Mutating a nanobody against ribosomal protein bS6

The target was small ribosomal subunit protein bS6, from unclassified candidate division Zixibacteria.

Target sequence: MRTYELTFILNPNLDEETVSAEIKKIEDQIKSLNGKVLEIQPLGLRSLTYEIKKHRQGNYITIYYEAEPGVSTQIENTMKLNESILRFLTIVLRPSEYTRKEKEEKETPQPESSE

Starting nanobody, numbered sequentially along the chain: QVQLVESGGGLVQAGDSLRLACAASGIRSNFFNEGWFRQAPGKEREYIARISLIVGKTYYADSVKGRYTISRDNAKNTAYLQMNSLKPEDTANYYCAASRTIEKLESESEVDYWGQGTQVTVSS

Every structure and every effect on binding described here was computed, and none was measured in an experiment.

The first mutant carried N33D in CDR1, where the binder's Asn33 had only grazed the target's Glu16. The mutation was predicted to make the binder less sticky than the starting design, which remained the current lead. No reliable binding pose emerged, but a new negative charge so near a glutamate may have been repelled.

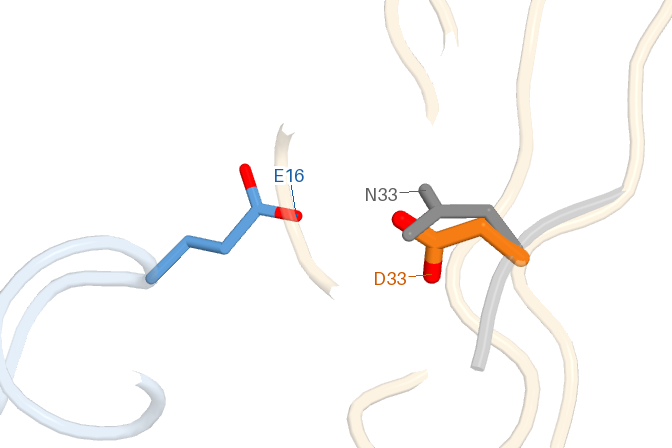
N33D is laid onto the earlier pose near target Glu16, with the old side chain gray, the new one orange and the target blue. Throughout, dashed lines are the polar contacts of just the one model drawn; some don't hold up in repeat predictions, and the text doesn't count them.

N30D put an acid in place of the binder's Asn30, a CDR1 residue resting against target Glu39. It left the modelled hold looser than the current lead's. The mutant could not be placed with confidence. Aspartate is almost the same shape as asparagine, so repulsion from Glu39 was a likelier cause than crowding.

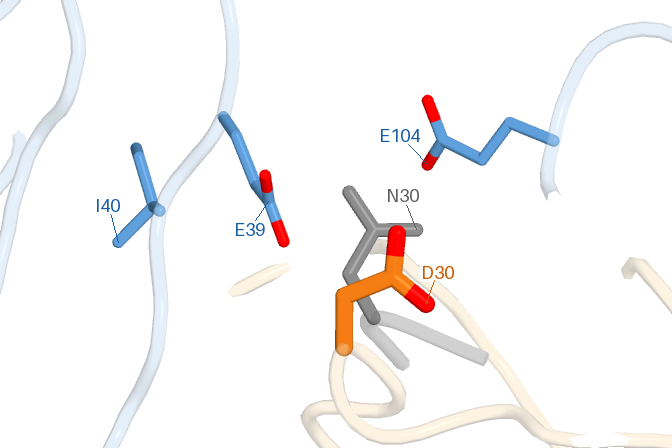
N30D is shown with target Glu39, Ile40 and Glu104.

R28Y replaced the binder's Arg28, also in CDR1, which had brushed target Lys101. With tyrosine there, the predicted association deteriorated. The pose was uncertain, and the faint original contact explained little, although arginine's positive charge may have suited the target's nearby glutamates.

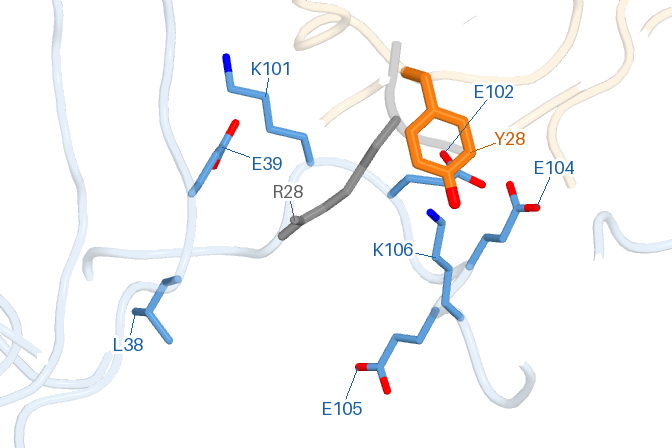
R28Y is shown with target Leu38, Glu39, Lys101, Glu102, Glu104, Glu105 and Lys106.

The next mutant combined I54S and Y59H in CDR2. The binder's Ile54 had nestled among target Glu16, Val19, Ser20 and Pro42 and made a backbone hydrogen bond to target Asn59, while its Tyr59 had leaned on Glu16. The pair rendered the binder less sticky in the calculation, with no dependable pose. Small, polar serine plausibly gave up hydrophobic packing, but its effect could not be separated from the histidine's.

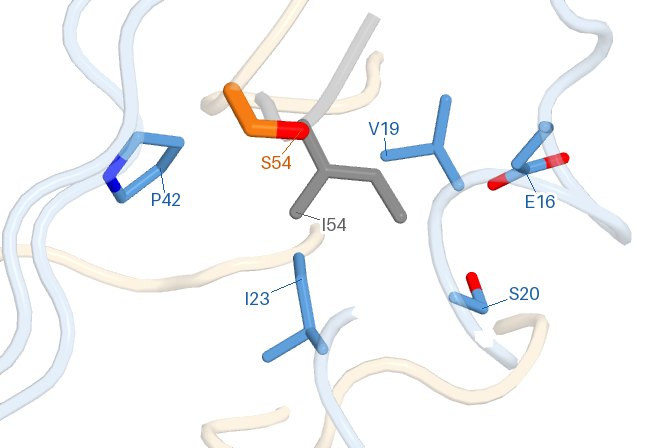
I54S is laid onto the earlier pose among target Glu16, Val19, Ser20, Ile23 and Pro42.

R100L changed the binder's Arg100, a CDR3 residue with no consistent target contact. The predicted hold stayed about as it was, and the mutation was not kept. The pose moved, but leucine found no steady partner either, suggesting that this side chain contributed little to the interface.

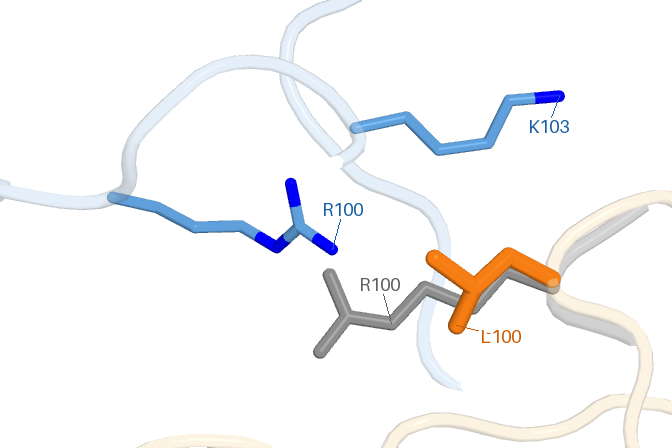
The binder's R100L is shown with the target's own Arg100 and Lys103, with the old binder laid onto the new pose.

N30S and R50F came together. The binder's Asn30 had touched target Glu39, and its Arg50, in CDR2, had formed a salt bridge with target Glu16. The computed association weakened, and no trustworthy pose was found. Phenylalanine cannot form a salt bridge, which offered one explanation, though the serine may also have mattered.

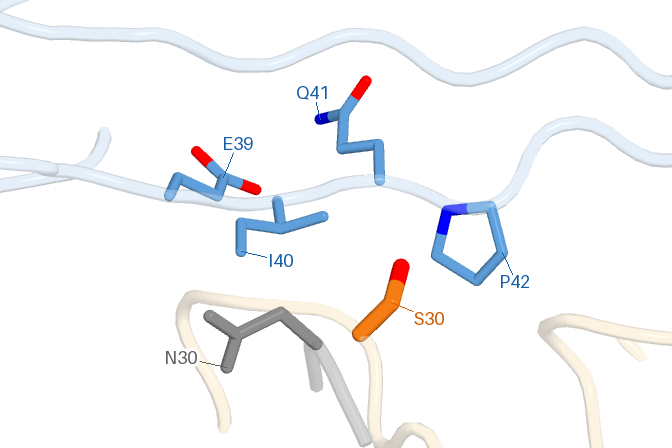
N30S is laid onto the earlier pose beside target Glu39, Ile40, Gln41 and Pro42.

N33G removed the side chain of the binder's Asn33, which had lightly touched target Glu16. This made the binder less sticky by prediction and left its placement unresolved. Glycine is uncharged, so repulsion could not explain both results at this position. Asparagine may instead have helped to shape CDR1.

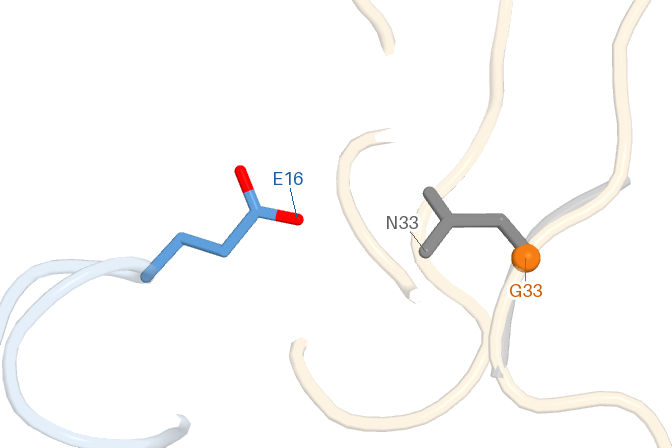
N33G is laid onto the earlier pose near target Glu16.

I54D introduced a charge where the binder's Ile54 had met target Glu16, Val19, Ser20 and Pro42. The modelled hold loosened, so the starting design was still the current lead. No convincing pose emerged. A carboxylate is costly to strip of water, and it probably sat poorly between nonpolar side chains and another acid.

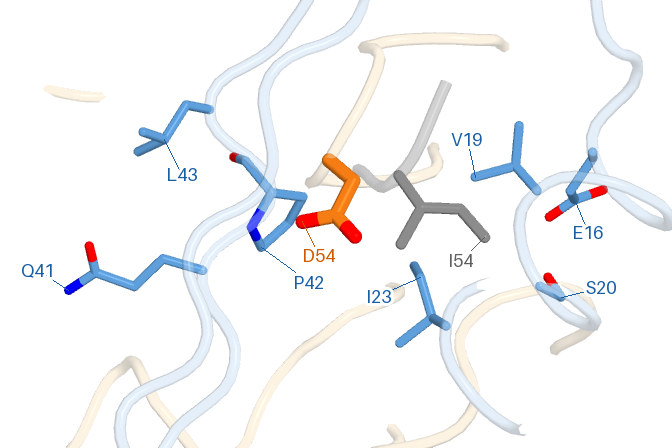
I54D is laid onto the earlier pose among target residues including Glu16, Val19, Ser20, Ile23 and Pro42.

I54L exchanged the same isoleucine, on the same target patch, for its isomer. The predicted association improved, and this mutant became the current lead. In a shifted pose, Leu54 kept the contact with target Val19 and the backbone hydrogen bond to target Asn59, but lost the other packing. Staying hydrophobic seemed to suit the site, although the contacts did not explain the gain.

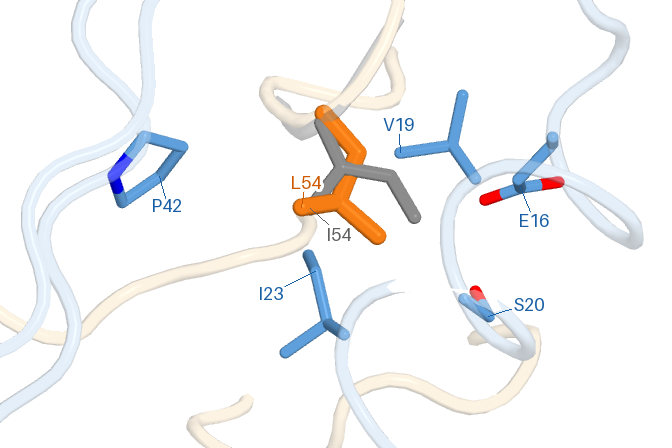
I54L is shown with target Glu16, Val19, Ser20, Ile23 and Pro42.

On that background, R50Y replaced the binder's Arg50, the salt-bridge partner of target Glu16. It rendered the binder far less sticky in the model, and no pose could be trusted. This time position 50 had changed alone, suggesting that a neutral aromatic ring could not stand in for arginine's long, charged side chain.

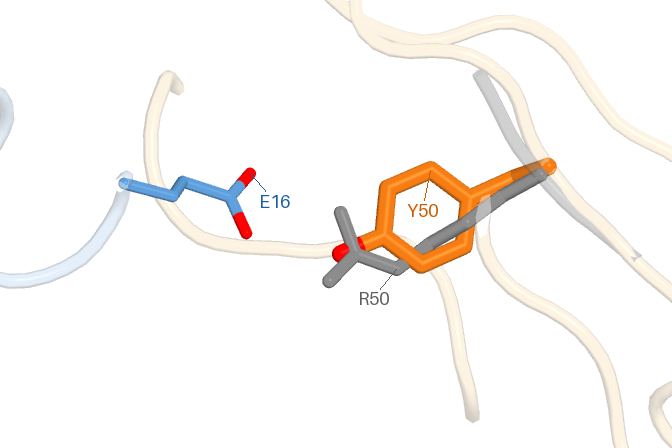
R50Y is laid onto the earlier pose beside target Glu16.

G56S added a small side chain at the binder's Gly56, a CDR2 residue without a lasting target contact. It tightened the predicted hold and joined I54L in the current lead. The binder settled differently, with Ser56 just reaching target Gly44 and Leu45. Those contacts were faint, so serine may also have helped by limiting the loop's flexibility.

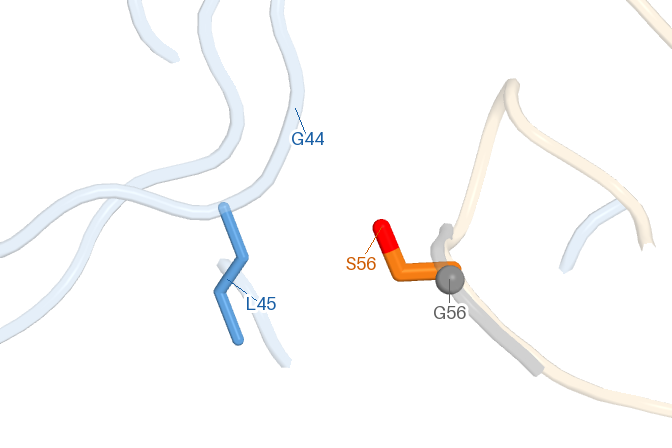
G56S is shown with target Gly44 and Leu45, with the old binder laid onto the new pose.

F32A and Y59W altered two aromatic residues of the binder. Phe32 in CDR1 had lain against target Ile40 and Pro42, while Tyr59 by now only skimmed target Glu16. The computed association deteriorated sharply, and the pose became uncertain. Alanine may have left a hydrophobic patch uncovered, or tryptophan may have been too bulky; this mutant could not distinguish the two.

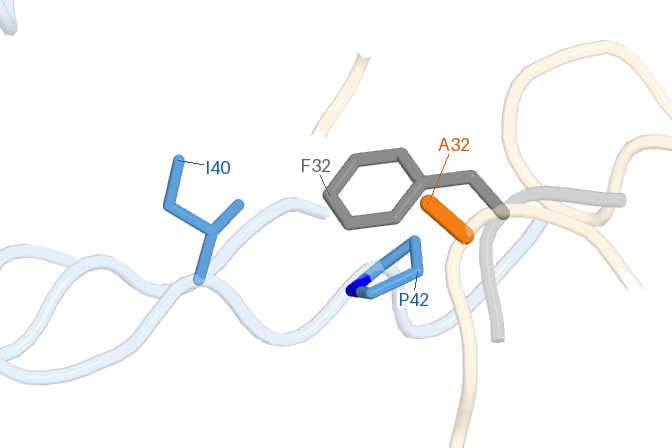
F32A is shown with target Ile40 and Pro42.

I102L changed the binder's Ile102 in CDR3, which had touched target Ser20 and made a backbone hydrogen bond to it. The binder was predicted to be stickier, and the mutation was carried forward. Leu102 kept both interactions and also reached target Ile23 and Lys24, while the binder's Leu54 gained contact with target Pro42. Leucine branches farther from the backbone, which probably fitted this face of the target helix better.

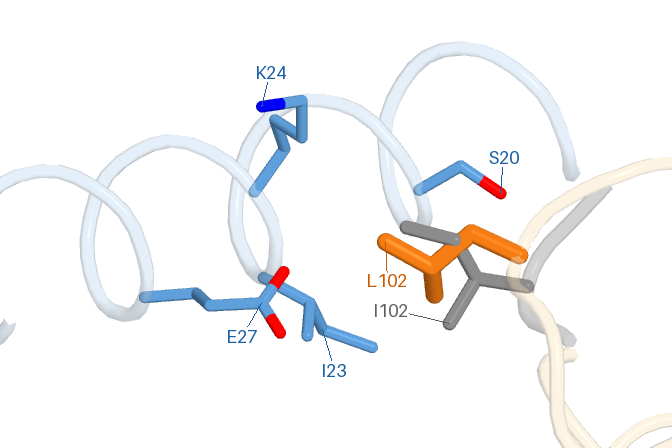
I102L is shown with target Ser20, Ile23, Lys24 and Glu27.

S56G restored glycine at the binder's Ser56, which now sat against target Leu45. It left the modelled hold looser, so serine stayed. Gly56 had no steady contact. Elsewhere, the binder's Asn30 lost its packing against target Glu39, while its Ser29 gained a hydrogen bond to that residue. The reversal supported a role for serine, whether through touching Leu45 or steadying the loop.

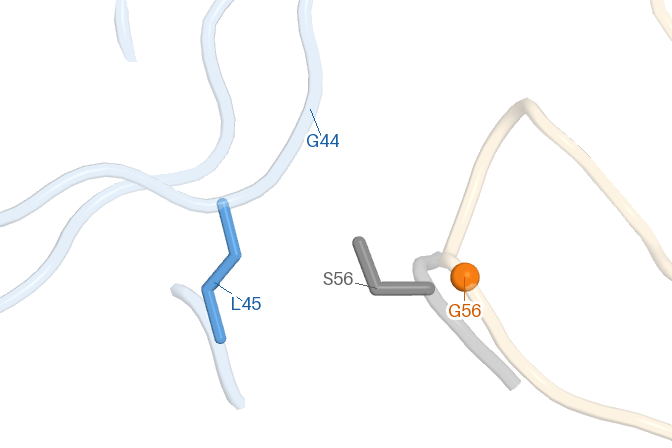
S56G is shown with target Gly44 and Leu45.

F32I and L54I were made together. The binder's Phe32 had covered target Ile40 and Pro42, and its Leu54 had touched Pro42 and made the backbone hydrogen bond to target Asn59. The predicted association improved, and both mutations entered the current lead. As the pose shifted, Ile32 kept only Ile40, while Ile54 retained the hydrogen bond and contacted target Glu16, Val19, Ser20, Ile23 and Pro42. The binder's Lys104 reached target Glu17, and its Leu102 lost the hydrogen bond to Ser20. Leucine had earlier been favored at 54, so a smaller residue at 32 may have let isoleucine seat better, but neither mutation was tested alone on this background.

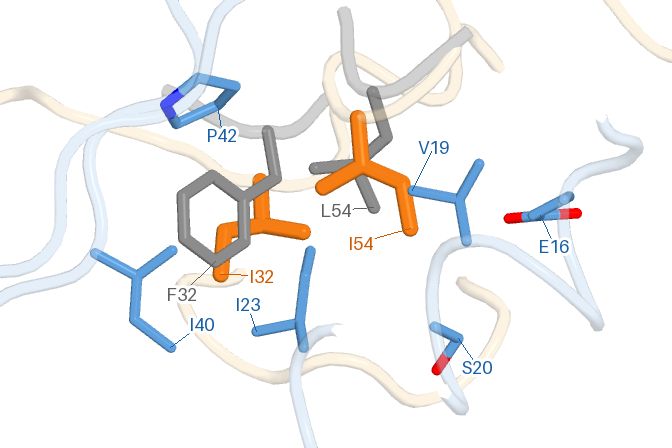
L54I and F32I are shown with target Glu16, Val19, Ser20, Ile23, Ile40 and Pro42.

R50K substituted another positive residue for the binder's Arg50, still paired with target Glu16. The binder became far less sticky in the prediction, and arginine was retained. Lys50 nevertheless formed the salt bridge, so the contacts did not account for the drop. Taken with the aromatic replacements, this suggested that arginine's reach and flat, hydrogen-bonding guanidinium group mattered beyond charge alone.

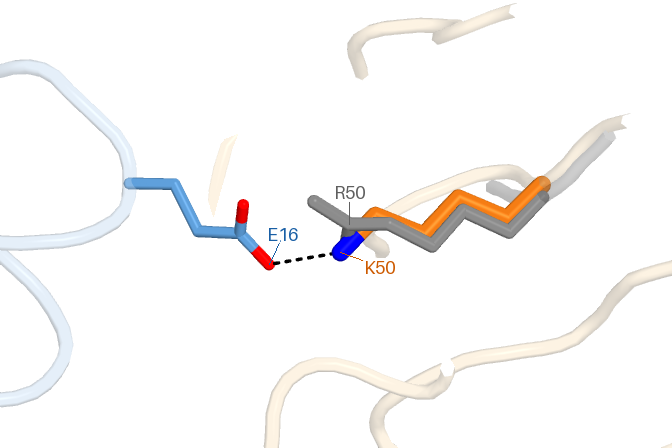
R50K is shown with target Glu16.

I32F and V55T changed the binder's Ile32, which had rested on target Ile40, and its Val55 in CDR2, which had pressed against target Glu16 and Val19. The pair left the computed hold far looser, without a credible pose. Threonine may have put a hydroxyl against a nonpolar surface, and phenylalanine may have hindered the shifted fit, but their effects were not separated.

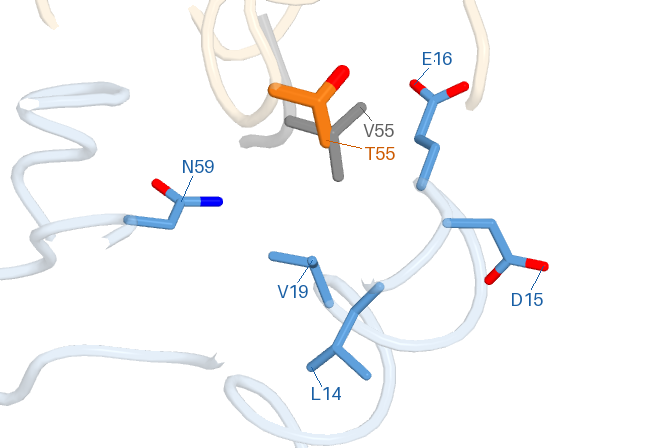
V55T is shown with target Leu14, Asp15, Glu16, Val19 and Asn59.

The best design overall was the one reached with F32I and L54I. Because position 54 had returned to isoleucine, it differed from the start only by F32I, G56S and I102L. It was predicted to bind far better than the starting nanobody, and its interface was modelled with confidence.

Final sequence: QVQLVESGGGLVQAGDSLRLACAASGIRSNFINEGWFRQAPGKEREYIARISLIVSKTYYADSVKGRYTISRDNAKNTAYLQMNSLKPEDTANYYCAASRTLEKLESESEVDYWGQGTQVTVSS

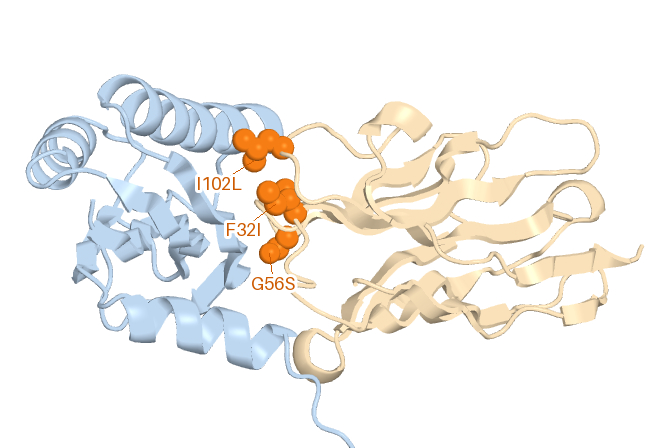
The final complex is shown with the target pale blue, the binder pale orange and the side chains that differ from the start as orange spheres.

For this target, the predictions favored a binder that surrounded target Glu16, with a salt bridge from Arg50, a hydrogen bond from Ser52 and packing from Tyr59. Beside these, they favored aliphatic side chains: the binder's Leu53, Ile54 and Val55 over target Val19, Ile23 and Pro42, its Ile32 on target Ile40, and its Leu102 on target Ile23 and Lys24. Position 54 accepted leucine or isoleucine, apparently depending on its surroundings, and kept its backbone hydrogen bond to target Asn59 with either. Serine was preferred to glycine at 56.

At the rim of the final model, polar binder residues met a largely acidic surface. Arg28 bonded with target Tyr98 and Glu102, Asn30 with target Glu39 and Glu105, and Lys104 with target Glu17. The predictions argued against aspartate at binder positions 30, 33 and 54, glycine at 33, tyrosine at 28, and especially against replacing Arg50, even with lysine.